# Editing a minibinder against a PPOX class F420-dependent oxidoreductase

The starting design is a 71-residue, three-helix minibinder set against a TIGR03667 family PPOX class F420-dependent oxidoreductase from an Anaerolineae bacterium. All structures and outcomes here come from computation, and none has been measured.

Target sequence: MSVLIEPKFSRVIEQVEYMWFTTVRADGQPQPTPVWFIYDGTTFLIYSQPTAQKIRNLTANPKVALSITISADAEEFLVIMGDAALDRSAPAPSQNAAYMRKYADSIPAINMTPESFDAMFSLAIRVTPTRIRGQ

Starting binder: MTKEEFKKELEKQAEEFKKYAFEENKLYNNKEAFEEAFKKLIESLVKQFENGKSAEELLETFKKSARAFLM

The predicted pose of the binder on its target:
Amino acid sequence: MSVLIEPKFSRVIEQVEYMWFTTVRADGQPQPTPVWFIYDGTTFLIYSQPTAQKIRNLTANPKVALSITISADAEEFLVIMGDAALDRSAPAPSQNAAYMRKYADSIPAINMTPESFDAMFSLAIRVTPTRIRGQ
Amino acid sequence: MTKEEFKKELEKQAEEFKKYAFEENKLYNNKEAFEEAFKKLIESLVKQFENGKSAEELLETFKKSARAFLM
Repeated sequence: MSVLIEPKFSRVIEQVEYMWFTTVRADGQPQPTPVWFIYDGTTFLIYSQPTAQKIRNLTANPKVALSITISADAEEFLVIMGDAALDRSAPAPSQNAAYMRKYADSIPAINMTPESFDAMFSLAIRVTPTRIRGQ
Repeated sequence: MTKEEFKKELEKQAEEFKKYAFEENKLYNNKEAFEEAFKKLIESLVKQFENGKSAEELLETFKKSARAFLM
């Protein structure tokens, strides 16, 4: 059974620059980090540095969360619980049209080029939602 | 501000971020690669400062770049 995100969140997902991606360390400690992402209607795609601790975390324990506080008082929010896996078939970020549609202007804003971004953020993480909470 | 003052400010902020990333939160597994990334970032921003970009604009770029290193 597919997990659906309510249409009212589609604009937020398309426009928000980052979400918090929480992975779990071997000792059980949750570890949130900010990520850029895209959503294709079924899964989230995140690009990461191979040396990031989140890669070790999700490899050992695929249970993850993606979250964003939409309003400052947290009365509006979105939390996605899901399973993460590396997606070695994903194209590089600069070759991903949906990703570049969202982030092409953001890459120079962090002092990078598409080429240097591809080199640094070289691992793709695919998150499949299992439960969604939002208001 | 002078080039030297600007570079020192970037180095100070990089050290604070490094403590956050490695000492307090253990976010990365390769300290040398992380430090090299900051070294290259600082060199690039100092060069842009020399070429006339404002320190305020470049500090904002630095903060965005540092946040991206967490991704």

The binder meets the target in three places. The stretch from Asn25 to Asn30, mostly the loop after its first helix, runs along the target's Arg25, Gln31, Thr51 to Gln53 and Arg56, making several backbone hydrogen bonds. Binder Leu41, Ser44, Gln48 and Thr61 gather around target Asn111, with Ser65 and Ala68 beside target Ile110. At the end of the chain, binder Arg67, Phe69, Leu70 and Met71 lie on a largely hydrophobic surface formed by the target's Tyr18, Pro34, Val35, Trp36, Phe117, Met120 and Phe121.

## Ala68→Ile

Against the starting design, the Ala68→Ile candidate loses heavily on predicted affinity. In the binder's third helix, Ala68 rests against target Ile110. Isoleucine keeps that contact and reaches target Trp36 and Phe121, but binder Leu70 comes off target Pro34, and Met71 off target Phe117. The bulkier, branched side chain probably crowds the site and displaces the end of the chain.

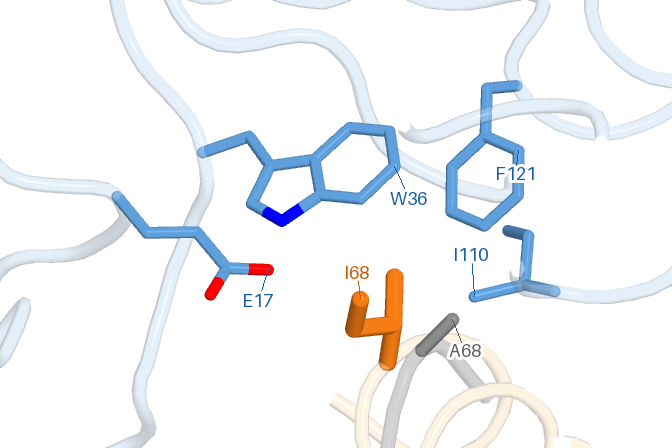
Ala68→Ile beside target Glu17, Trp36, Ile110 and Phe121, with the old side chain gray, the new one orange and target residues blue. Each close-up shows one of several predicted models, with close polar atoms joined by dashes; the text goes by what most predictions agree on, which may be fewer bonds.

## Leu41→Arg/Gln48→Phe

Let's talk about Leu41→Arg/Gln48→Phe. It badly hurts predicted binding. Both positions are in the second helix, where Leu41 leans on target Asn111 and Gln48 hydrogen-bonds to it. The candidate has no reliable placement, so its contacts are unknown. Phenylalanine cannot replace that hydrogen bond, and arginine brings charge to a nonpolar position, so either could be responsible.

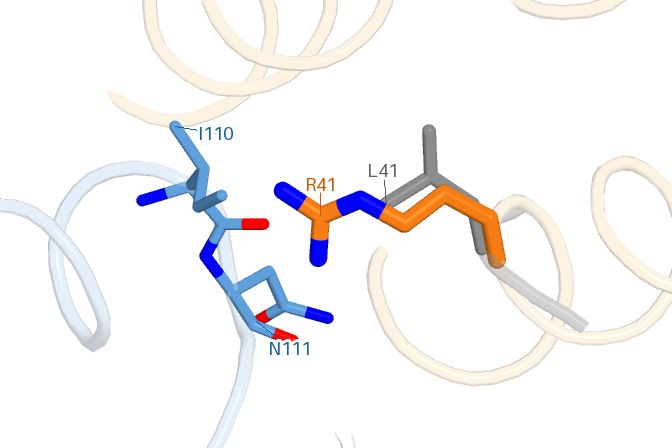
Leu41→Arg near target Ile110 and Asn111, with the candidate laid onto the earlier design's pose.

## Phe17→His/Ala33→Lys

When Phe17→His/Ala33→Lys is applied, predicted binding strengthens. Position 17, in the first helix, has no consistent contact with the target before or after. Ala33, in the second helix, has none either, and lysine only grazes target Thr51. Nearby, binder Asn29 gains a hydrogen bond to target Gln53. The loop may settle more favorably, but the contacts explain little, and neither edit can be credited alone. Both are carried forward in the new best design so far.

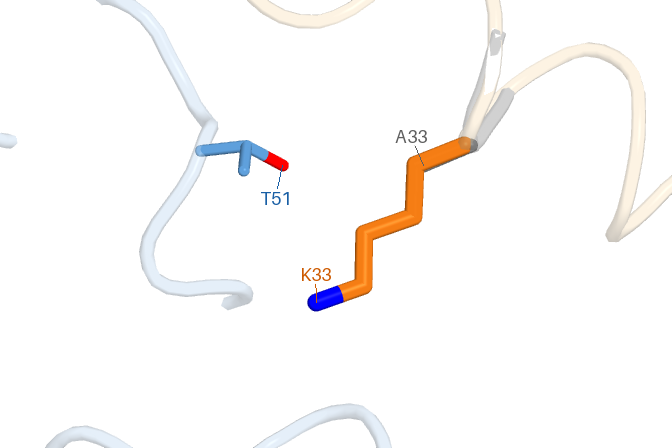
Ala33→Lys beside target Thr51.

## Asn29→Ala/Lys64→Asn

Modeling suggests that, upon Asn29→Ala/Lys64→Asn, the binder loses affinity compared with the best design so far. In the loop, Asn29 hydrogen-bonds to target Gln53, Arg56 and the backbone of Thr51. Alanine retains only the backbone-to-backbone bond with Thr51 and the contact with Arg56. Position 64, in the third helix, brushes the target lightly either way. The missing polar side chain at 29 is the likelier cause, though the pairing leaves that open.

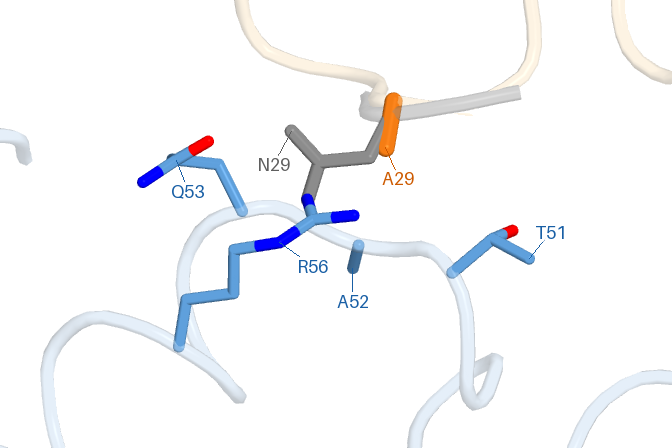
Asn29→Ala with target Thr51, Ala52, Gln53 and Arg56.

## Asn29→Gln

Where Asn29→Gln is made, predicted affinity is preserved. The longer amide gives up the side-chain bonds to target Gln53 and the Thr51 backbone, yet still hydrogen-bonds to and lies against Arg56. The backbone pairing with Thr51 also holds. This position seems to accept more than one arrangement of polar contacts. With nothing gained, Asn29 stays.

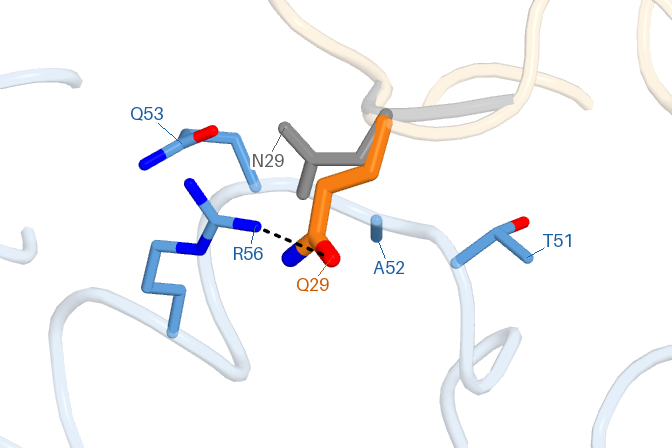
Asn29→Gln with target Thr51, Ala52, Gln53 and Arg56.

## Ser65→Pro/Met71→Gln

Against the best design so far, Ser65→Pro/Met71→Gln loses by a wide margin on predicted affinity, and the model cannot place the candidate with confidence. Ser65 had hydrogen-bonded to the backbone of target Ile110, while Met71 had nestled among target Tyr18, Val35, Trp36, Phe117 and Phe121. Proline tends to disrupt a helix, and glutamine is a polar occupant for an aromatic pocket. Either could explain the loss.

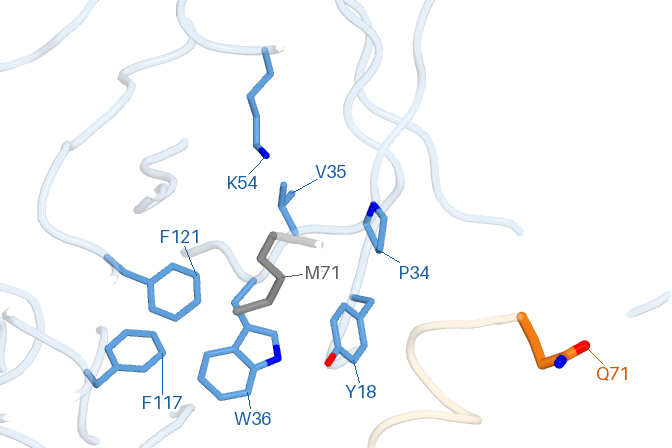
Met71→Gln among target Tyr18, Pro34, Val35, Trp36, Lys54, Phe117 and Phe121, with the candidate laid onto the earlier design's pose.

## Lys26→Glu/Leu41→Met

Now take Lys26→Glu/Leu41→Met. It sharply weakens predicted binding. In the loop, glutamate keeps the backbone bonds to target Arg25 and Gln31 and adds a salt bridge to Arg25. Methionine, however, only skims target Asn111, where leucine sat snugly. Binder Tyr28 also loses contact with target Thr51, and Asn29 its bond to target Gln53. The blame cannot be divided, but the new salt bridge is not enough to rescue the pair.

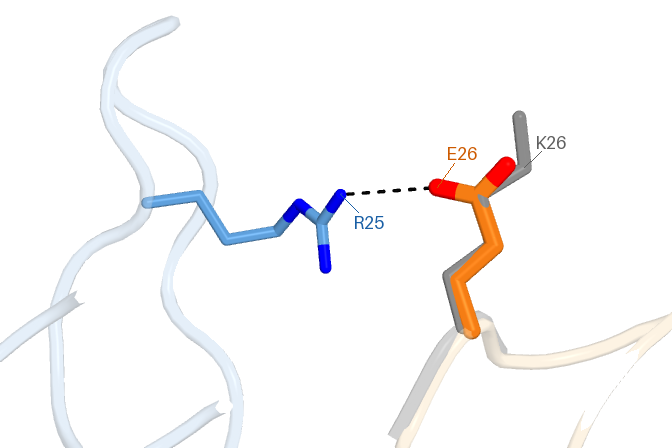
Lys26→Glu beside target Arg25.

## Leu45→Gln

When Leu45→Gln is applied, binding is expected to weaken greatly. Both side chains make only glancing contact with target Asn111, and the losses appear elsewhere. Binder Arg67 leaves target Tyr18, Leu70 leaves target Pro34, and Asn29 drops its side-chain bond to the target's Thr51 backbone. This leucine in the second helix probably supports the binder's own core, so a polar replacement could shift several contacts at once.

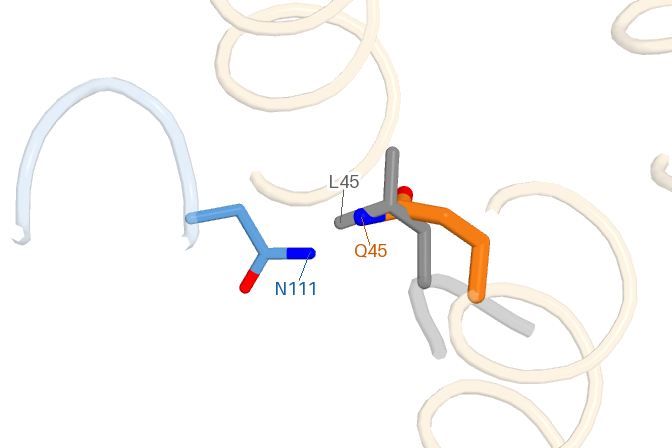
Leu45→Gln near target Asn111.

## Phe69→Ala

Modeling suggests that Phe69→Ala costs the binder affinity. Near the end of the third helix, the backbone bond to target Gln49 survives, but alanine cannot reach target Met120 as the ring did. Binder Met71 gains a backbone bond to target Ser48, while Asn29 loses its bond to target Arg56. Losing the hydrophobic fit against Met120 is the simplest explanation.

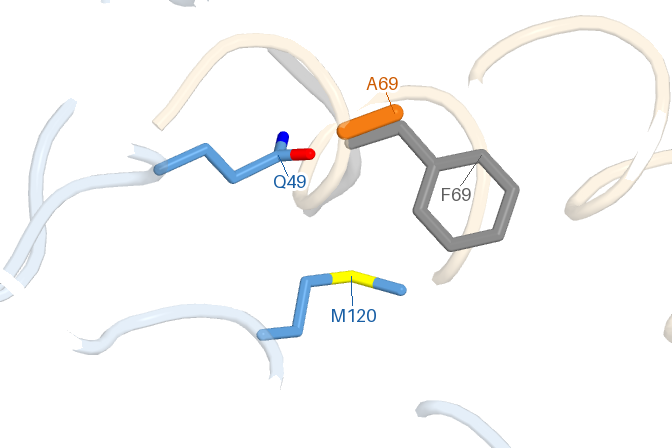
Phe69→Ala with target Gln49 and Met120.

## Tyr28→Gly

Where Tyr28→Gly is made, predicted affinity slips. The tyrosine hydrogen-bonds to target Gln49 and lies across Gln49, Thr51 and Ala52, whereas glycine merely brushes target Arg56. Its neighbors loosen too: binder Lys26 loses its backbone bond to target Arg25, and Leu27 lets go of target Gln31 and Gln53. The ring appears to anchor the loop, and glycine's flexibility may add to the cost.

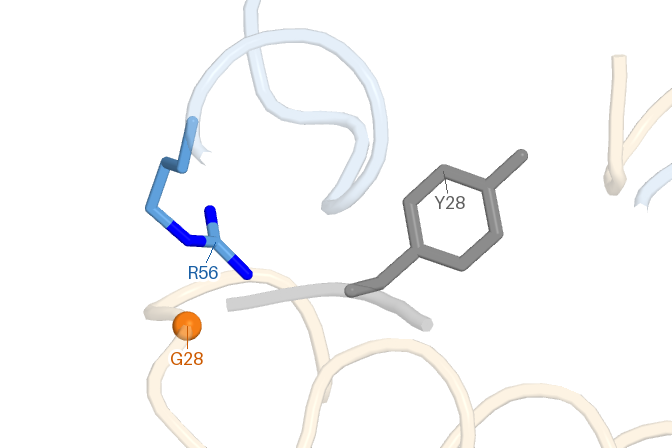
Tyr28→Gly near target Arg56, with the old binder laid onto the new pose.

## Lys26→Gly

Against the best design so far, Lys26→Gly ties on predicted affinity. The hydrogen bonds from this position to target Arg25 and Gln31 use the backbone, and glycine keeps them. The lysine side chain therefore seems dispensable, although this does not show that the earlier glutamate is harmless. Lys26 stays.

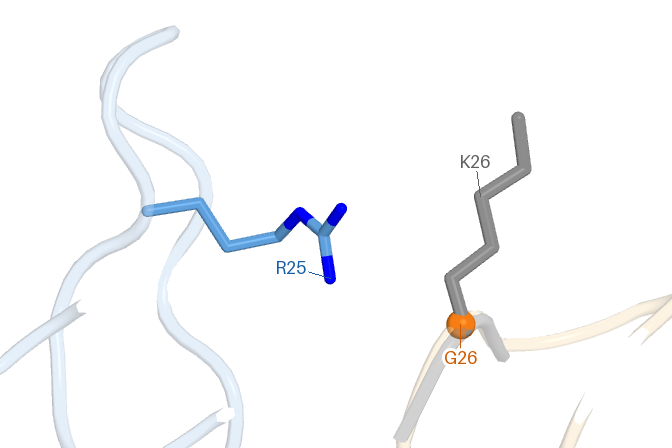
Lys26→Gly beside target Arg25.

## Arg67→Ile

Consider Arg67→Ile. It helps predicted binding. In the third helix, arginine lies against target Tyr18 without forming a salt bridge to the target. Isoleucine contacts both Tyr18 and Pro34, and a compact nonpolar side chain plausibly suits those rings better than a long, charged one. Binder Leu27 also gains contact with target Thr33, and Met71 a backbone bond to target Ser48. Ile67 joins His17 and Lys33 in the best design so far.

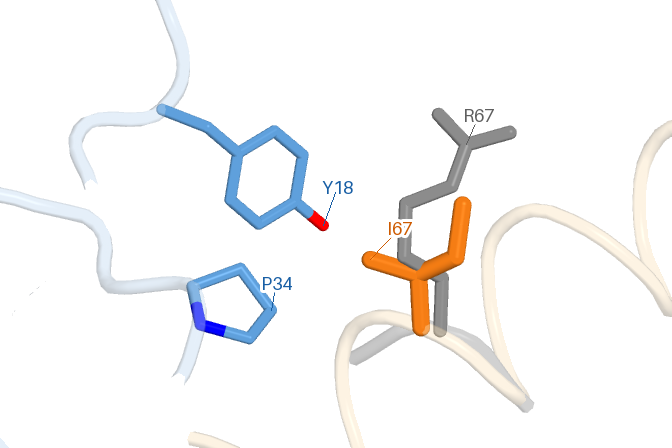
Arg67→Ile with target Tyr18 and Pro34.

## Asn30→Asp/Lys64→Arg

When Asn30→Asp/Lys64→Arg is applied, predicted binding remains about the same. In the loop, aspartate rests against target Thr51 as asparagine did. Arginine turns lysine's faint contacts into a salt bridge with target Glu17 and a firmer contact with target Ala109. An exposed salt bridge may do little more than repay the water it displaces, or the edits may offset each other. Neither is kept.

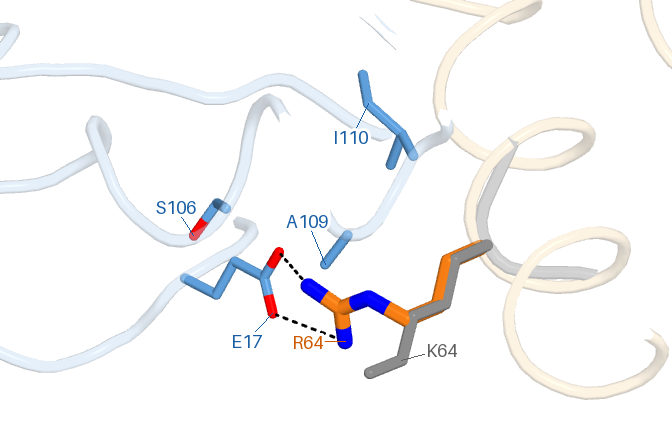
Lys64→Arg with target Glu17, Ser106, Ala109 and Ile110.

## Tyr28→Arg/Leu41→Val

Modeling suggests that, upon Tyr28→Arg/Leu41→Val, the binder loses a great deal of affinity. Arginine hydrogen-bonds to target Gln49 and Thr51 but lacks the ring's close fit over them and Ala52. Valine still contacts target Asn111. Farther away, binder Leu70 loses target Pro34 and Lys54, and Met71 trades its backbone bond to target Ser48 for one to Gln49. The missing ring, a smaller residue at 41, or both may unsettle the binder.

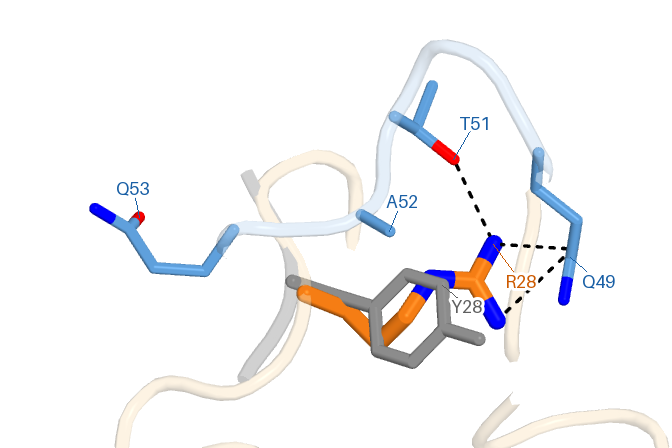
Tyr28→Arg with target Gln49, Thr51, Ala52 and Gln53.

## Asn29→His/Ser65→Ala

Where Asn29→His/Ser65→Ala is made, predicted affinity holds steady. Histidine keeps the backbone pairing with target Thr51 and both hydrogen-bonds to and rests against target Gln53 and Arg56. Alanine stays against target Ile110 but loses serine's bond to its backbone. Either that bond matters little or histidine compensates for it. The pair is not carried forward.

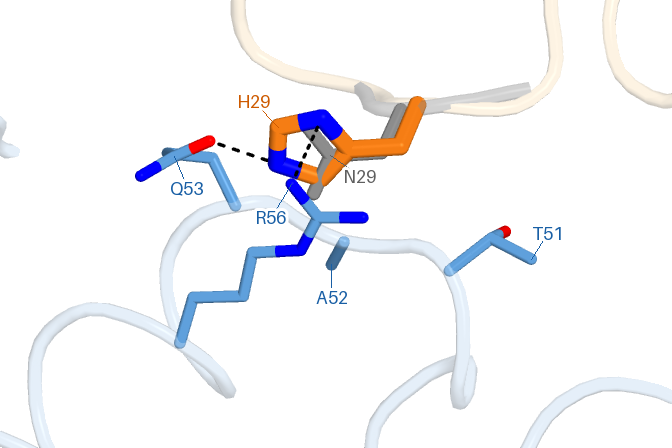
Asn29→His with target Thr51, Ala52, Gln53 and Arg56.

## Ser65→Asp/Leu70→Ser

Against the best design so far, Ser65→Asp/Leu70→Ser falls far behind on predicted affinity, and no dependable binding arrangement emerges. Aspartate would put a negative charge beside target Ile110, where serine fit closely. Serine at 70 would remove the leucine side chain that covers target Pro34. Both look unfavorable, and their effects cannot be separated.

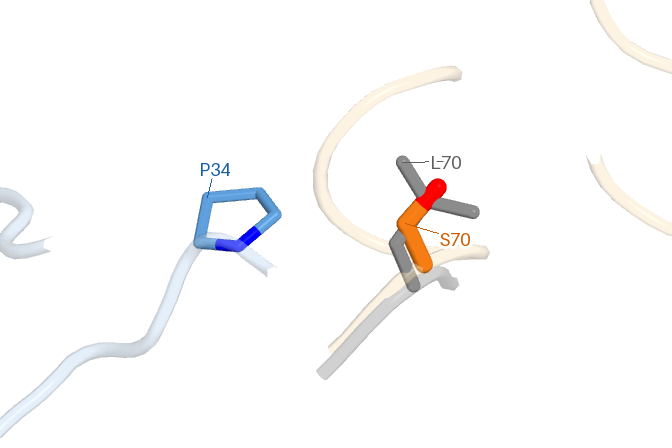
Leu70→Ser near target Pro34.

## The final design and what the target wants

The best design overall carries Phe17→His/Ala33→Lys/Arg67→Ile. It is predicted to bind better than the starting design, and its interface is modeled with confidence.

Final binder: MTKEEFKKELEKQAEEHKKYAFEENKLYNNKEKFEEAFKKLIESLVKQFENGKSAEELLETFKKSAIAFLM

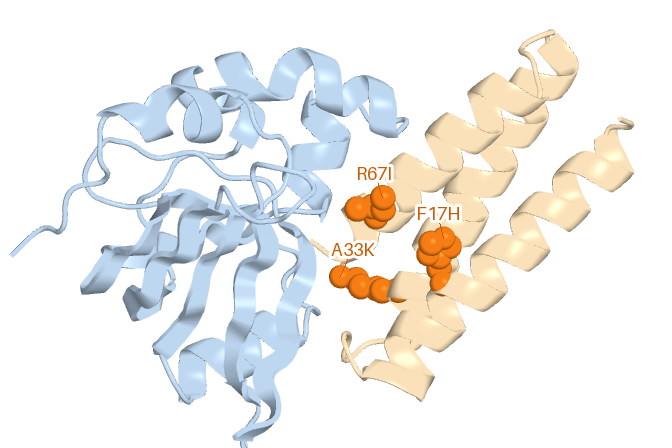
The final complex, with the target pale blue, the binder pale orange and side chains that differ from the start as orange spheres.

The predictions favor a well-fitted hydrophobic end to the binder: Ile67 against target Tyr18 and Pro34, a small Ala68 against target Ile110, and Phe69 against target Met120. Each is supported by a single edit. Leu70 on target Pro34 and Met71 in the aromatic pocket also look worth keeping, though their polar replacements appear only in pairs. At binder position 65, serine or alanine seems to fit, while candidates with proline or aspartate fare badly.

In the loop, the predictions favor Tyr28 over target Gln49, Thr51 and Ala52, and a hydrogen-bonding side chain at 29 facing target Gln53 or Arg56. Position 26 appears to work through its backbone. His17 and Lys33 help as a pair, for reasons that remain unclear.

Around target Asn111, the predictions favor leaving the binder's second helix alone. Leu45 seems to need its nonpolar character, and every candidate that changes Leu41 or Gln48 does much worse, though always with a second edit. Avoid extra bulk at 68, trimming the rings at 28 and 69, and counting on added salt bridges, since neither candidate that gains one improves predicted binding.